# Designing a minibinder against a putative DsbA family isomerase

A tryptophan within a Cys-Pro-Trp-Cys motif is the most distinctive residue of this site, which also includes a β-strand and neighboring loops. The target is a putative DsbA family dithiol-disulfide isomerase from Sphingomonadales.

Target sequence: MAIAIDVVSDFVCPWCWIGKRHLDTFAAEADVERRWHPYLLHPDIPASGVDRAEFVRAKFGSDERARELGAGVTAAAKGVGLDIDYSRISRIPDTRDAHRLVRWAGGQGRADVVAEGLFRAYFNEGRDIGEAAVLADIGVAAGMDRAILEELLAGDADREVIDAQADRARSMGVSGVPTHIFANKVAVVGAQPVEALRQAAGLATS

Starting 79-residue minibinder: MLEEFRRLVEAPPEDVLEEAQKFAERFLEDSELGLVPWVVPLKLYQEATRIVERFMRGENKEELAKRLKEVLKKLQPYV

A model of the two together, with the target as the first chain:
Amino acid sequence: MAIAIDVVSDFVCPWCWIGKRHLDTFAAEADVERRWHPYLLHPDIPASGVDRAEFVRAKFGSDERARELGAGVTAAAKGVGLDIDYSRISRIPDTRDAHRLVRWAGGQGRADVVAEGLFRAYFNEGRDIGEAAVLADIGVAAGMDRAILEELLAGDADREVIDAQADRARSMGVSGVPTHIFANKVAVVGAQPVEALRQAAGLATS
Amino acid sequence: MLEEFRRLVEAPPEDVLEEAQKFAERFLEDSELGLVPWVVPLKLYQEATRIVERFMRGENKEELAKRLKEVLKKLQPYV
């Protein structure tokens, strides 16, 4: 029987991509069912997004401090085969539509492929994952129909559902991302290595 | 993470809620989480998080600190 794993995640969180890599490795050795759960790391970002340089300066106080933090996570990502390139990233997007895309992809069994595409598009390629055209490209690359995606993205389908799910994660006591919840019994907090995921599976099934 | 969690467990009752808030905020965007295993029972994690949220809303600090110390002791074997 597959182990249900709720993945509380956001696509502008670099540790969420690292955590996904570890989860992908675990999923190759275990029978798992992943359930993606929206979290908004920046809930106040407007729909048009904001300039990354301004956001980083305001948040960290200096370019030097921001560079130190970015170097640390970039090194960690490289250690697990992920290439984060902050020099290509100019915007901090509203990720609500990216979460809508993952939800729709889940209906077709493509959520994990779309999630990987979103992380790569943002962190490696520097693409604005708040833009409908970028999201449609990601969905099409995962085998979804372009005309359907363009129609859904232009409308309001599931916007309220995404907002409610993000609010529920915070109200359910999940205080940060990534968080992986095994069988609704065990929480793996943070981007933990495969050994921790194995431990969580053991505790959750015992 | 172990050193930081031990500091939190050892915090006196008058400080534990503020220290727990700081600990939780490290999981916000751009913070480093490290690759330290932290695998815990979901209910204990949720209880600790909700206590900190109630503190942030201005609820009774003394009662919340007592509850948090109890939850942290139960979490300690998993860290």

All structures here are modeled, so every effect on binding is a prediction, not a measurement.

Initially, the binder's short strand pairs with target Ala187 and Val189, its second helix rests against target Trp15, and its third helix follows target Met172 through Ser175. Each trial modifies the parent, meaning the best design so far.

## 1. L35S and L42F

With L35S and L42F, the design ranks far higher and becomes the parent. Binder Phe42, in the third helix, keeps leucine's contacts with target Ile181 and Asn184 through Val186, and also reaches Ala187. Binder loop position 35 has no stable contact either way. The ring may fill this patch better, but neither change is tested alone.

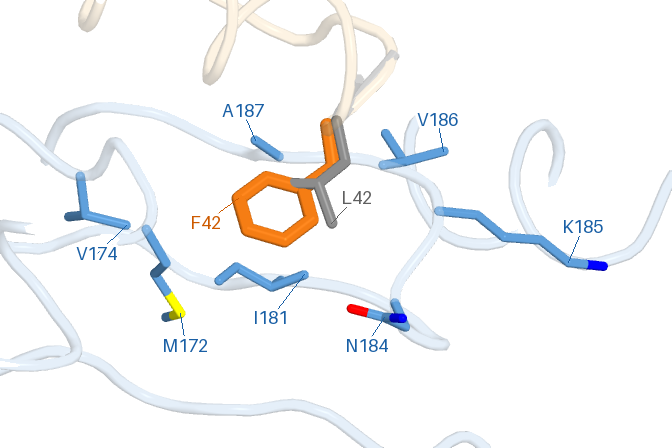
L42F near target Ile181 and Ala187, with the old side chain gray, the new one orange and target residues blue. Dashes in these pictures mark polar contacts in a single prediction; the text goes by what most predictions agree on, which may be fewer bonds.

## 2. L28M

L28M scores far below the parent. In the binder's second helix, methionine reaches target Gly176 where leucine had no lasting contact, while binder Val39 loses target Val188. The strand may shift, though these small differences hardly explain the drop.

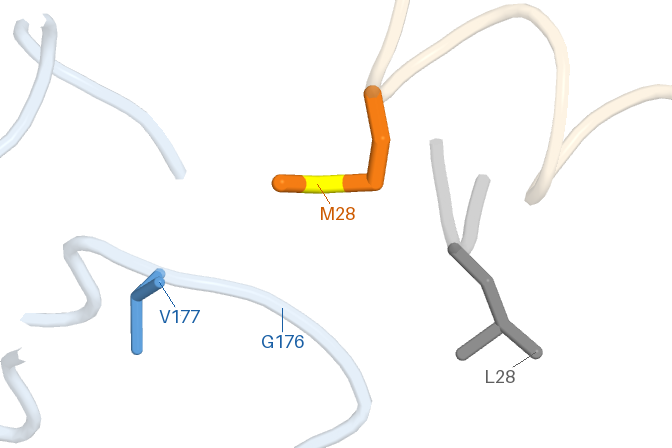
L28M near target Gly176 and Val177, with the old binder superimposed on the new pose.

## 3. L33F and Y45S

L33F with Y45S comes out far behind in the prediction, with no reliable binding pose. In the parent, binder Leu33 makes a backbone hydrogen bond to target Trp15, and binder Tyr45 bonds to target Ser175 while covering Val174, Ala187 and Val189. Serine probably cannot span that surface, although the phenylalanine could also interfere.

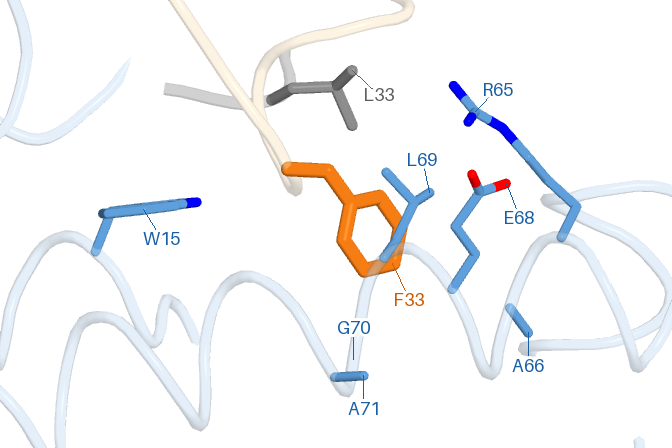
L33F near target Trp15 and Leu69, with the variant placed on the parent's pose.

## 4. L2E, L28M and S35L

Together, L2E, L28M and S35L rank higher, and all carry forward. Restored binder Leu35 lies against target Trp15, a plausible hydrophobic gain, and binder Pro37 adds a backbone hydrogen bond to target Gln192. Binder positions 2 and 28 have no persistent contacts, so why methionine is now tolerated is unclear.

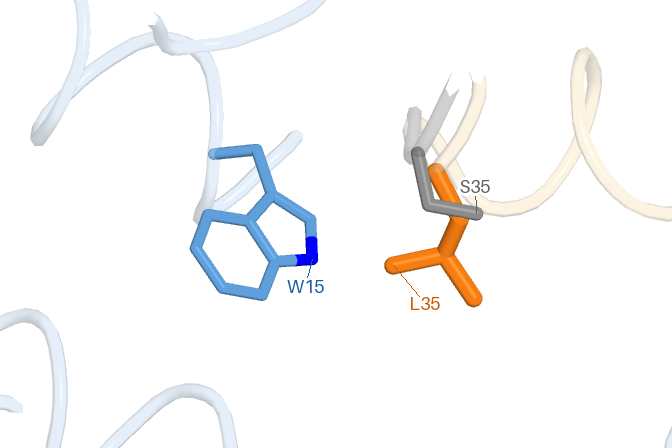
S35L beside target Trp15.

## 5. T49L and E53Q

T49L plus E53Q is computed to be strongly unfavorable. Leucine touches more of the target loop but lacks the hydroxyl that bonds binder Thr49 to the target Gly173 backbone. Binder Tyr45 and Arg50 also lose backbone partners, suggesting that bulk disturbs this polar seam. Binder position 53 gives up only a glancing contact with target Arg170.

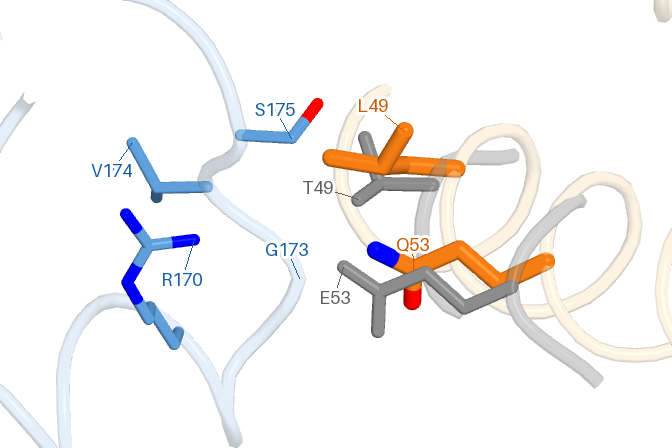
T49L and E53Q near target Arg170, Gly173 and Ser175.

## 6. L35I and Y45M

The L35I and Y45M variant ranks far lower. Binder Met45 still meets target Val174 and Ala187 but loses Val189 and the hydrogen bonds to Ser175. Binder Ile35 leaves target Trp15. Both replacements are hydrophobic, so shape or the missing hydroxyl probably matters.

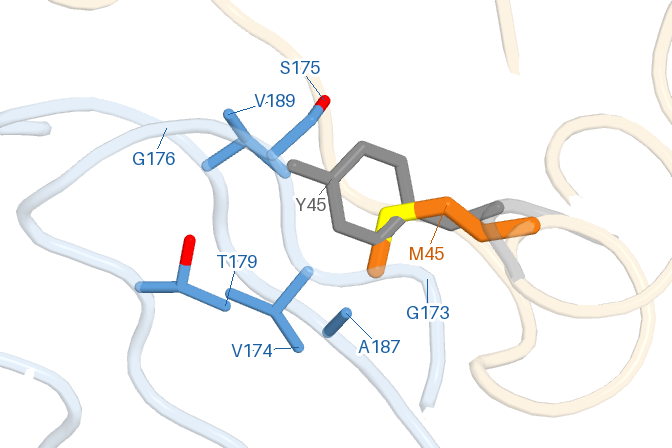
Y45M among target Val174, Ser175, Ala187 and Val189.

## 7. S31D, W38F and V39Y

Combining S31D, W38F and V39Y scores far below the parent, and the binder cannot be placed with confidence. The original side chains contact target Ser175, Val189 and the Gln199 region, respectively. Added charge or a reshaped strand could be responsible.

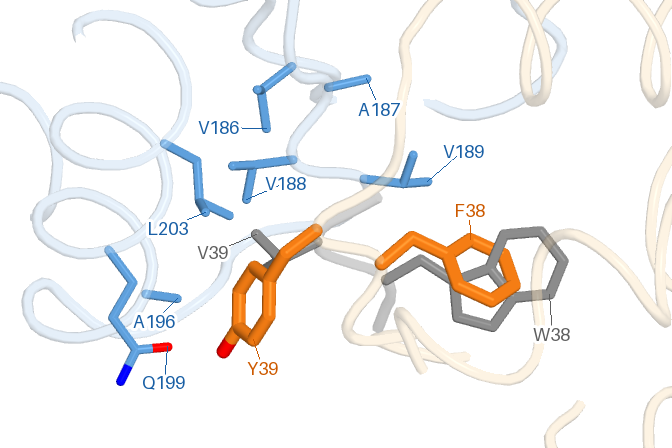
V39Y and W38F near target Val188, Val189 and Gln199.

## 8. F42W

F42W alone comes out far behind in the prediction. Binder Trp42 keeps phenylalanine's contacts, adds target Met172 and Val174, and hydrogen-bonds to Asn184. Elsewhere, however, binder Ser31 loses target Ser175 and binder Leu35 loses target Trp15. The larger ring may gain local packing by unseating the rest of the binder.

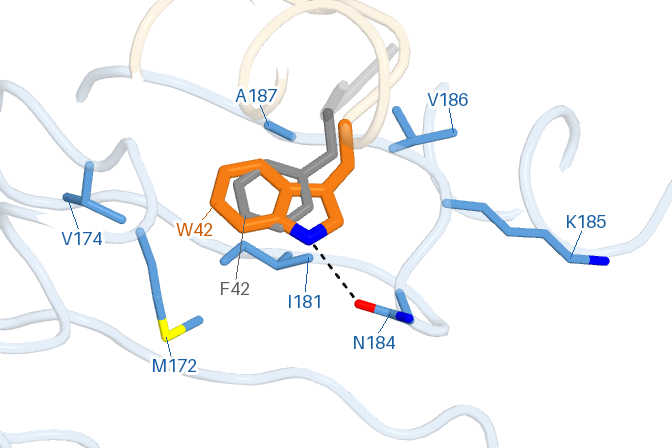
F42W among target Met172, Val174, Ile181 and Asn184.

## 9. W38V and V40Y

W38V with V40Y ranks far lower and yields no dependable pose. In the parent, these binder strand residues pair with target Val189 and Ala187. Those bonds use the backbone, but side-chain size may determine whether the strands can align.

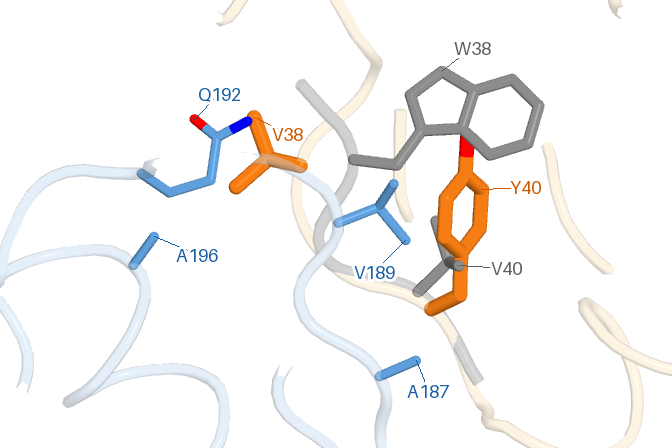
W38V and V40Y near target Ala187 and Val189.

## 10. W38F, F42W and R50N

W38F, F42W and R50N are computed to be strongly unfavorable together. Binder Phe38 keeps strand pairing but loses the bond to target Gln192. Binder Asn50 seems too short to replace arginine's bonds to the target Ser171 and Met172 backbone. Binder Trp42 again spreads its contacts, and since it is costly alone, the other changes are hard to judge.

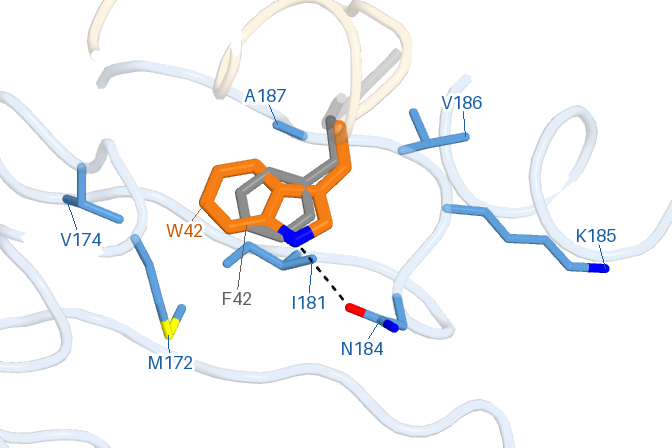
F42W near target Met172, Ile181 and Lys185.

## 11. P37K

P37K scores above the parent and is kept. In the binder loop before the strand, proline's backbone bond to target Gln192 gives way to a bond from lysine to the target Ala191 backbone. Either that bond or release from proline's rigid geometry may help.

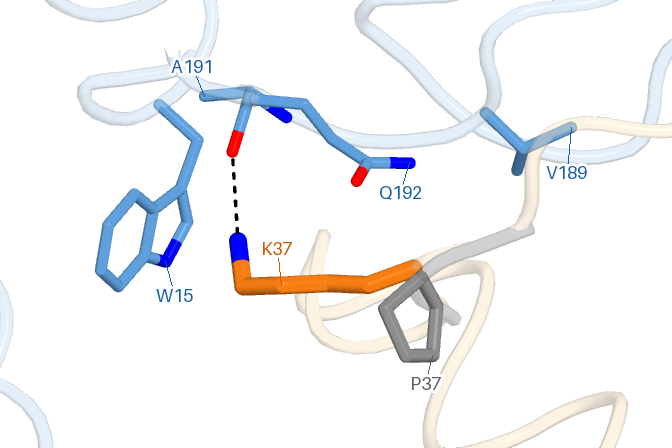
P37K beside target Ala191 and Gln192.

## 12. S31L

S31L ranks about level with the parent and is not adopted. This second-helix position trades a hydrogen bond to target Ser175 for packing against Gly176, while binder Leu35 and Tyr45 shed contacts. The serine's bond appears dispensable here.

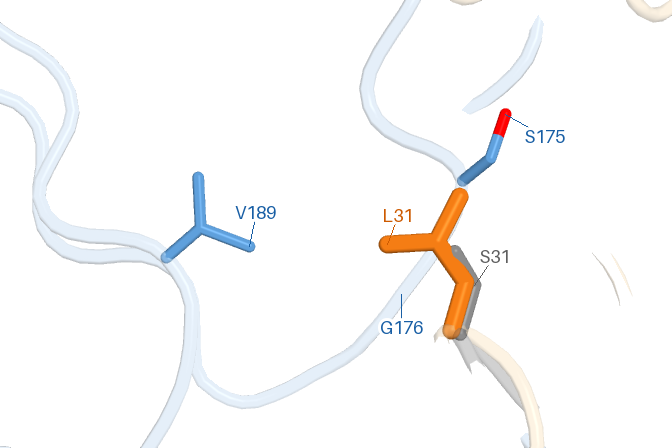
S31L near target Ser175 and Gly176.

## 13. E29W and P41V

E29W and P41V together rank far lower, leaving the pose uncertain. In the parent, binder Glu29 forms a salt bridge with target Arg65, while binder Pro41 only grazes the target strand. Losing either the charge pair or proline's backbone constraint could explain this.

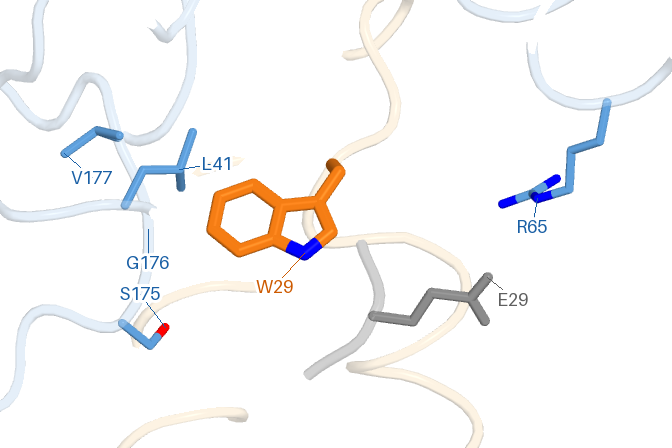
E29W near target Arg65, with the variant overlaid on the parent's pose.

## 14. S31T, L33Q and Y45V

S31T, L33Q and Y45V come out behind in the prediction. Binder Thr31 touches target Ser175 without bonding. Binder Gln33 keeps the backbone bond to target Trp15 but loses hydrophobic contact with Phe60 and Leu69, and binder Val45 scarcely reaches the target. Any of these losses may contribute.

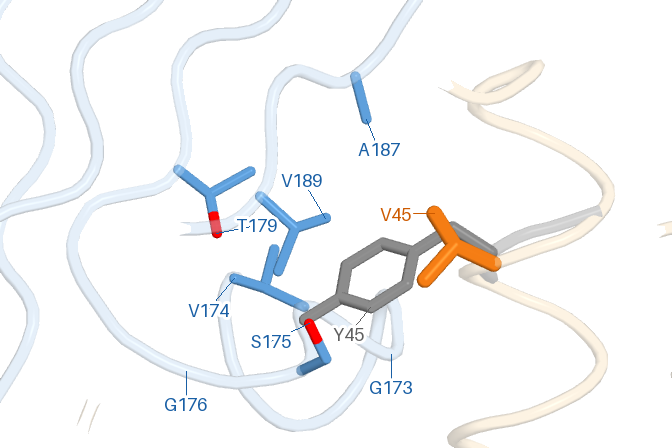
Y45V near target Ser175, Ala187 and Val189.

## 15. K37R

K37R scores about the same, so lysine stays. Binder Arg37 preserves the bond to the target Ala191 backbone, as suits another long hydrogen-bond donor. Extra packing against target Gly190 and Gln192 brings no evident benefit.

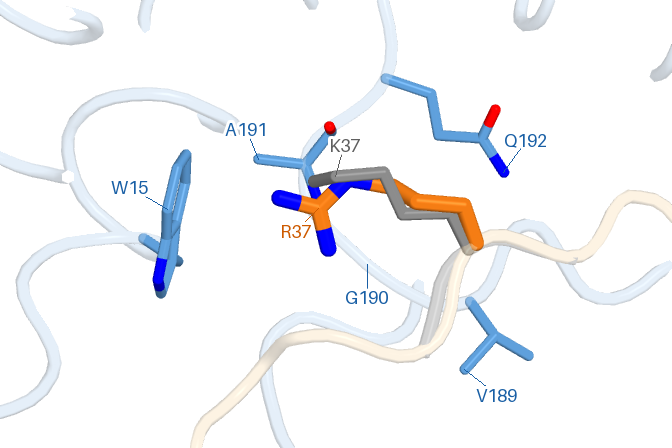
K37R alongside target Gly190, Ala191 and Gln192.

## 16. K37M and F42L

K37M with F42L is computed to be roughly neutral, and the parent stands. Binder Met37 replaces lysine's hydrogen bond with packing along target Gly190 through Gln192, and binder Val36 gains a backbone bond to target Gly190. Binder Leu42 loses target Ala187. Either the effects cancel or phenylalanine has little advantage over leucine.

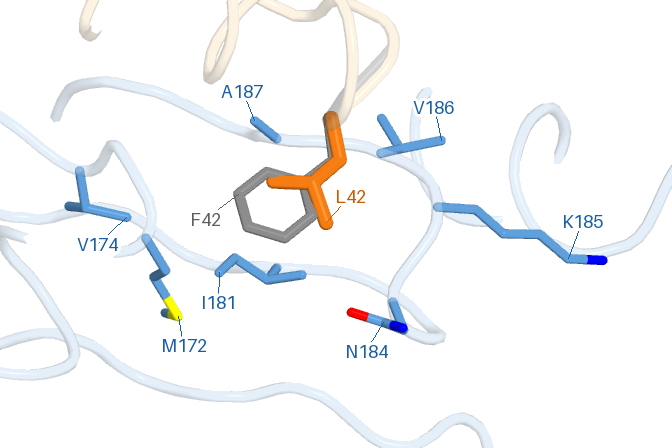
F42L near target Ile181, Val186 and Ala187.

## 17. K37E, F42A and Y45E

With K37E, F42A and Y45E, the design scores far below the parent. Binder Glu37 loses the bond to target Ala191, binder Ala42 packs only against target Val186, and binder Glu45 retains only target Val189. Stripping hydrophobic bulk and putting charge on a nonpolar surface are both plausible costs.

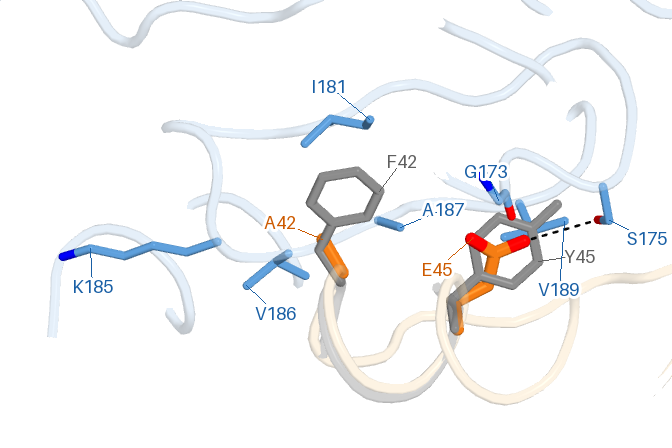
F42A and Y45E near target Ser175, Ile181 and Val189.

## 18. V39R and T49G

V39R plus T49G comes out about even in the prediction and is not retained. From the binder strand, Arg39 adds contact with target Ala196 and a hydrogen bond to Gln199, while binder Gly49 loses the bond to target Gly173. A gain may offset a loss, or both may be minor.

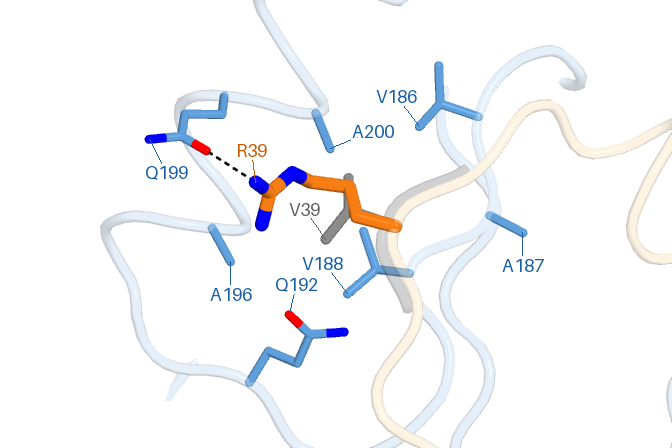
V39R near target Ala196, Gln199 and Ala200.

## What this target wants

The best design comes from trial 11 and ranks far higher than the start. Its net changes are L2E, L28M, P37K and L42F.

Final sequence: MEEEFRRLVEAPPEDVLEEAQKFAERFMEDSELGLVKWVVPFKLYQEATRIVERFMRGENKEELAKRLKEVLKKLQPYV

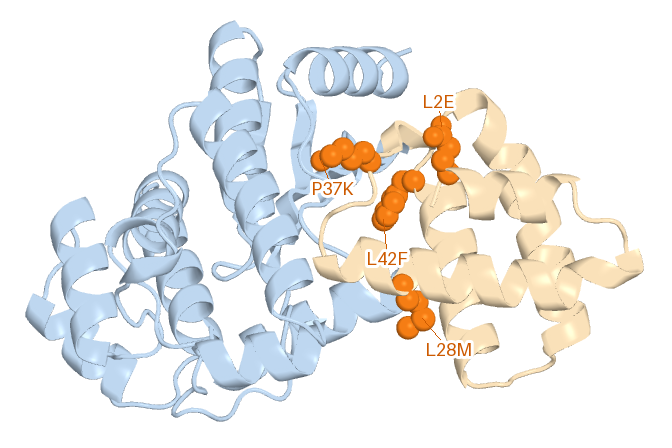
The final complex, with the target pale blue, the binder pale orange and side chains differing from the start as orange spheres.

The predictions favor a binder strand whose Trp38 and Val40 pair with target Val189 and Ala187. Just before it, binder position 37 does better with lysine than proline, and arginine serves about equally. Just after it, binder position 42 suits phenylalanine, or possibly leucine, against target Ile181.

Along target Ser171 through Ser175, the favored designs use binder Tyr45 for both packing and hydrogen bonding, with Thr49 and Arg50 bonding to the target backbone. They also keep binder Leu33 against target Phe60 and Leu69, binder Leu35 against target Trp15, and binder Glu29 and Glu32 opposite target Arg65 and Lys59. These preferences rest on contacts or combined changes, so they are less certain.

The predictions argue against tryptophan at binder position 42 and, more tentatively, against replacing binder Trp38 or Tyr45 or adding bulk at position 49. Extra local contacts appear to offer little when they displace the rest of the interface.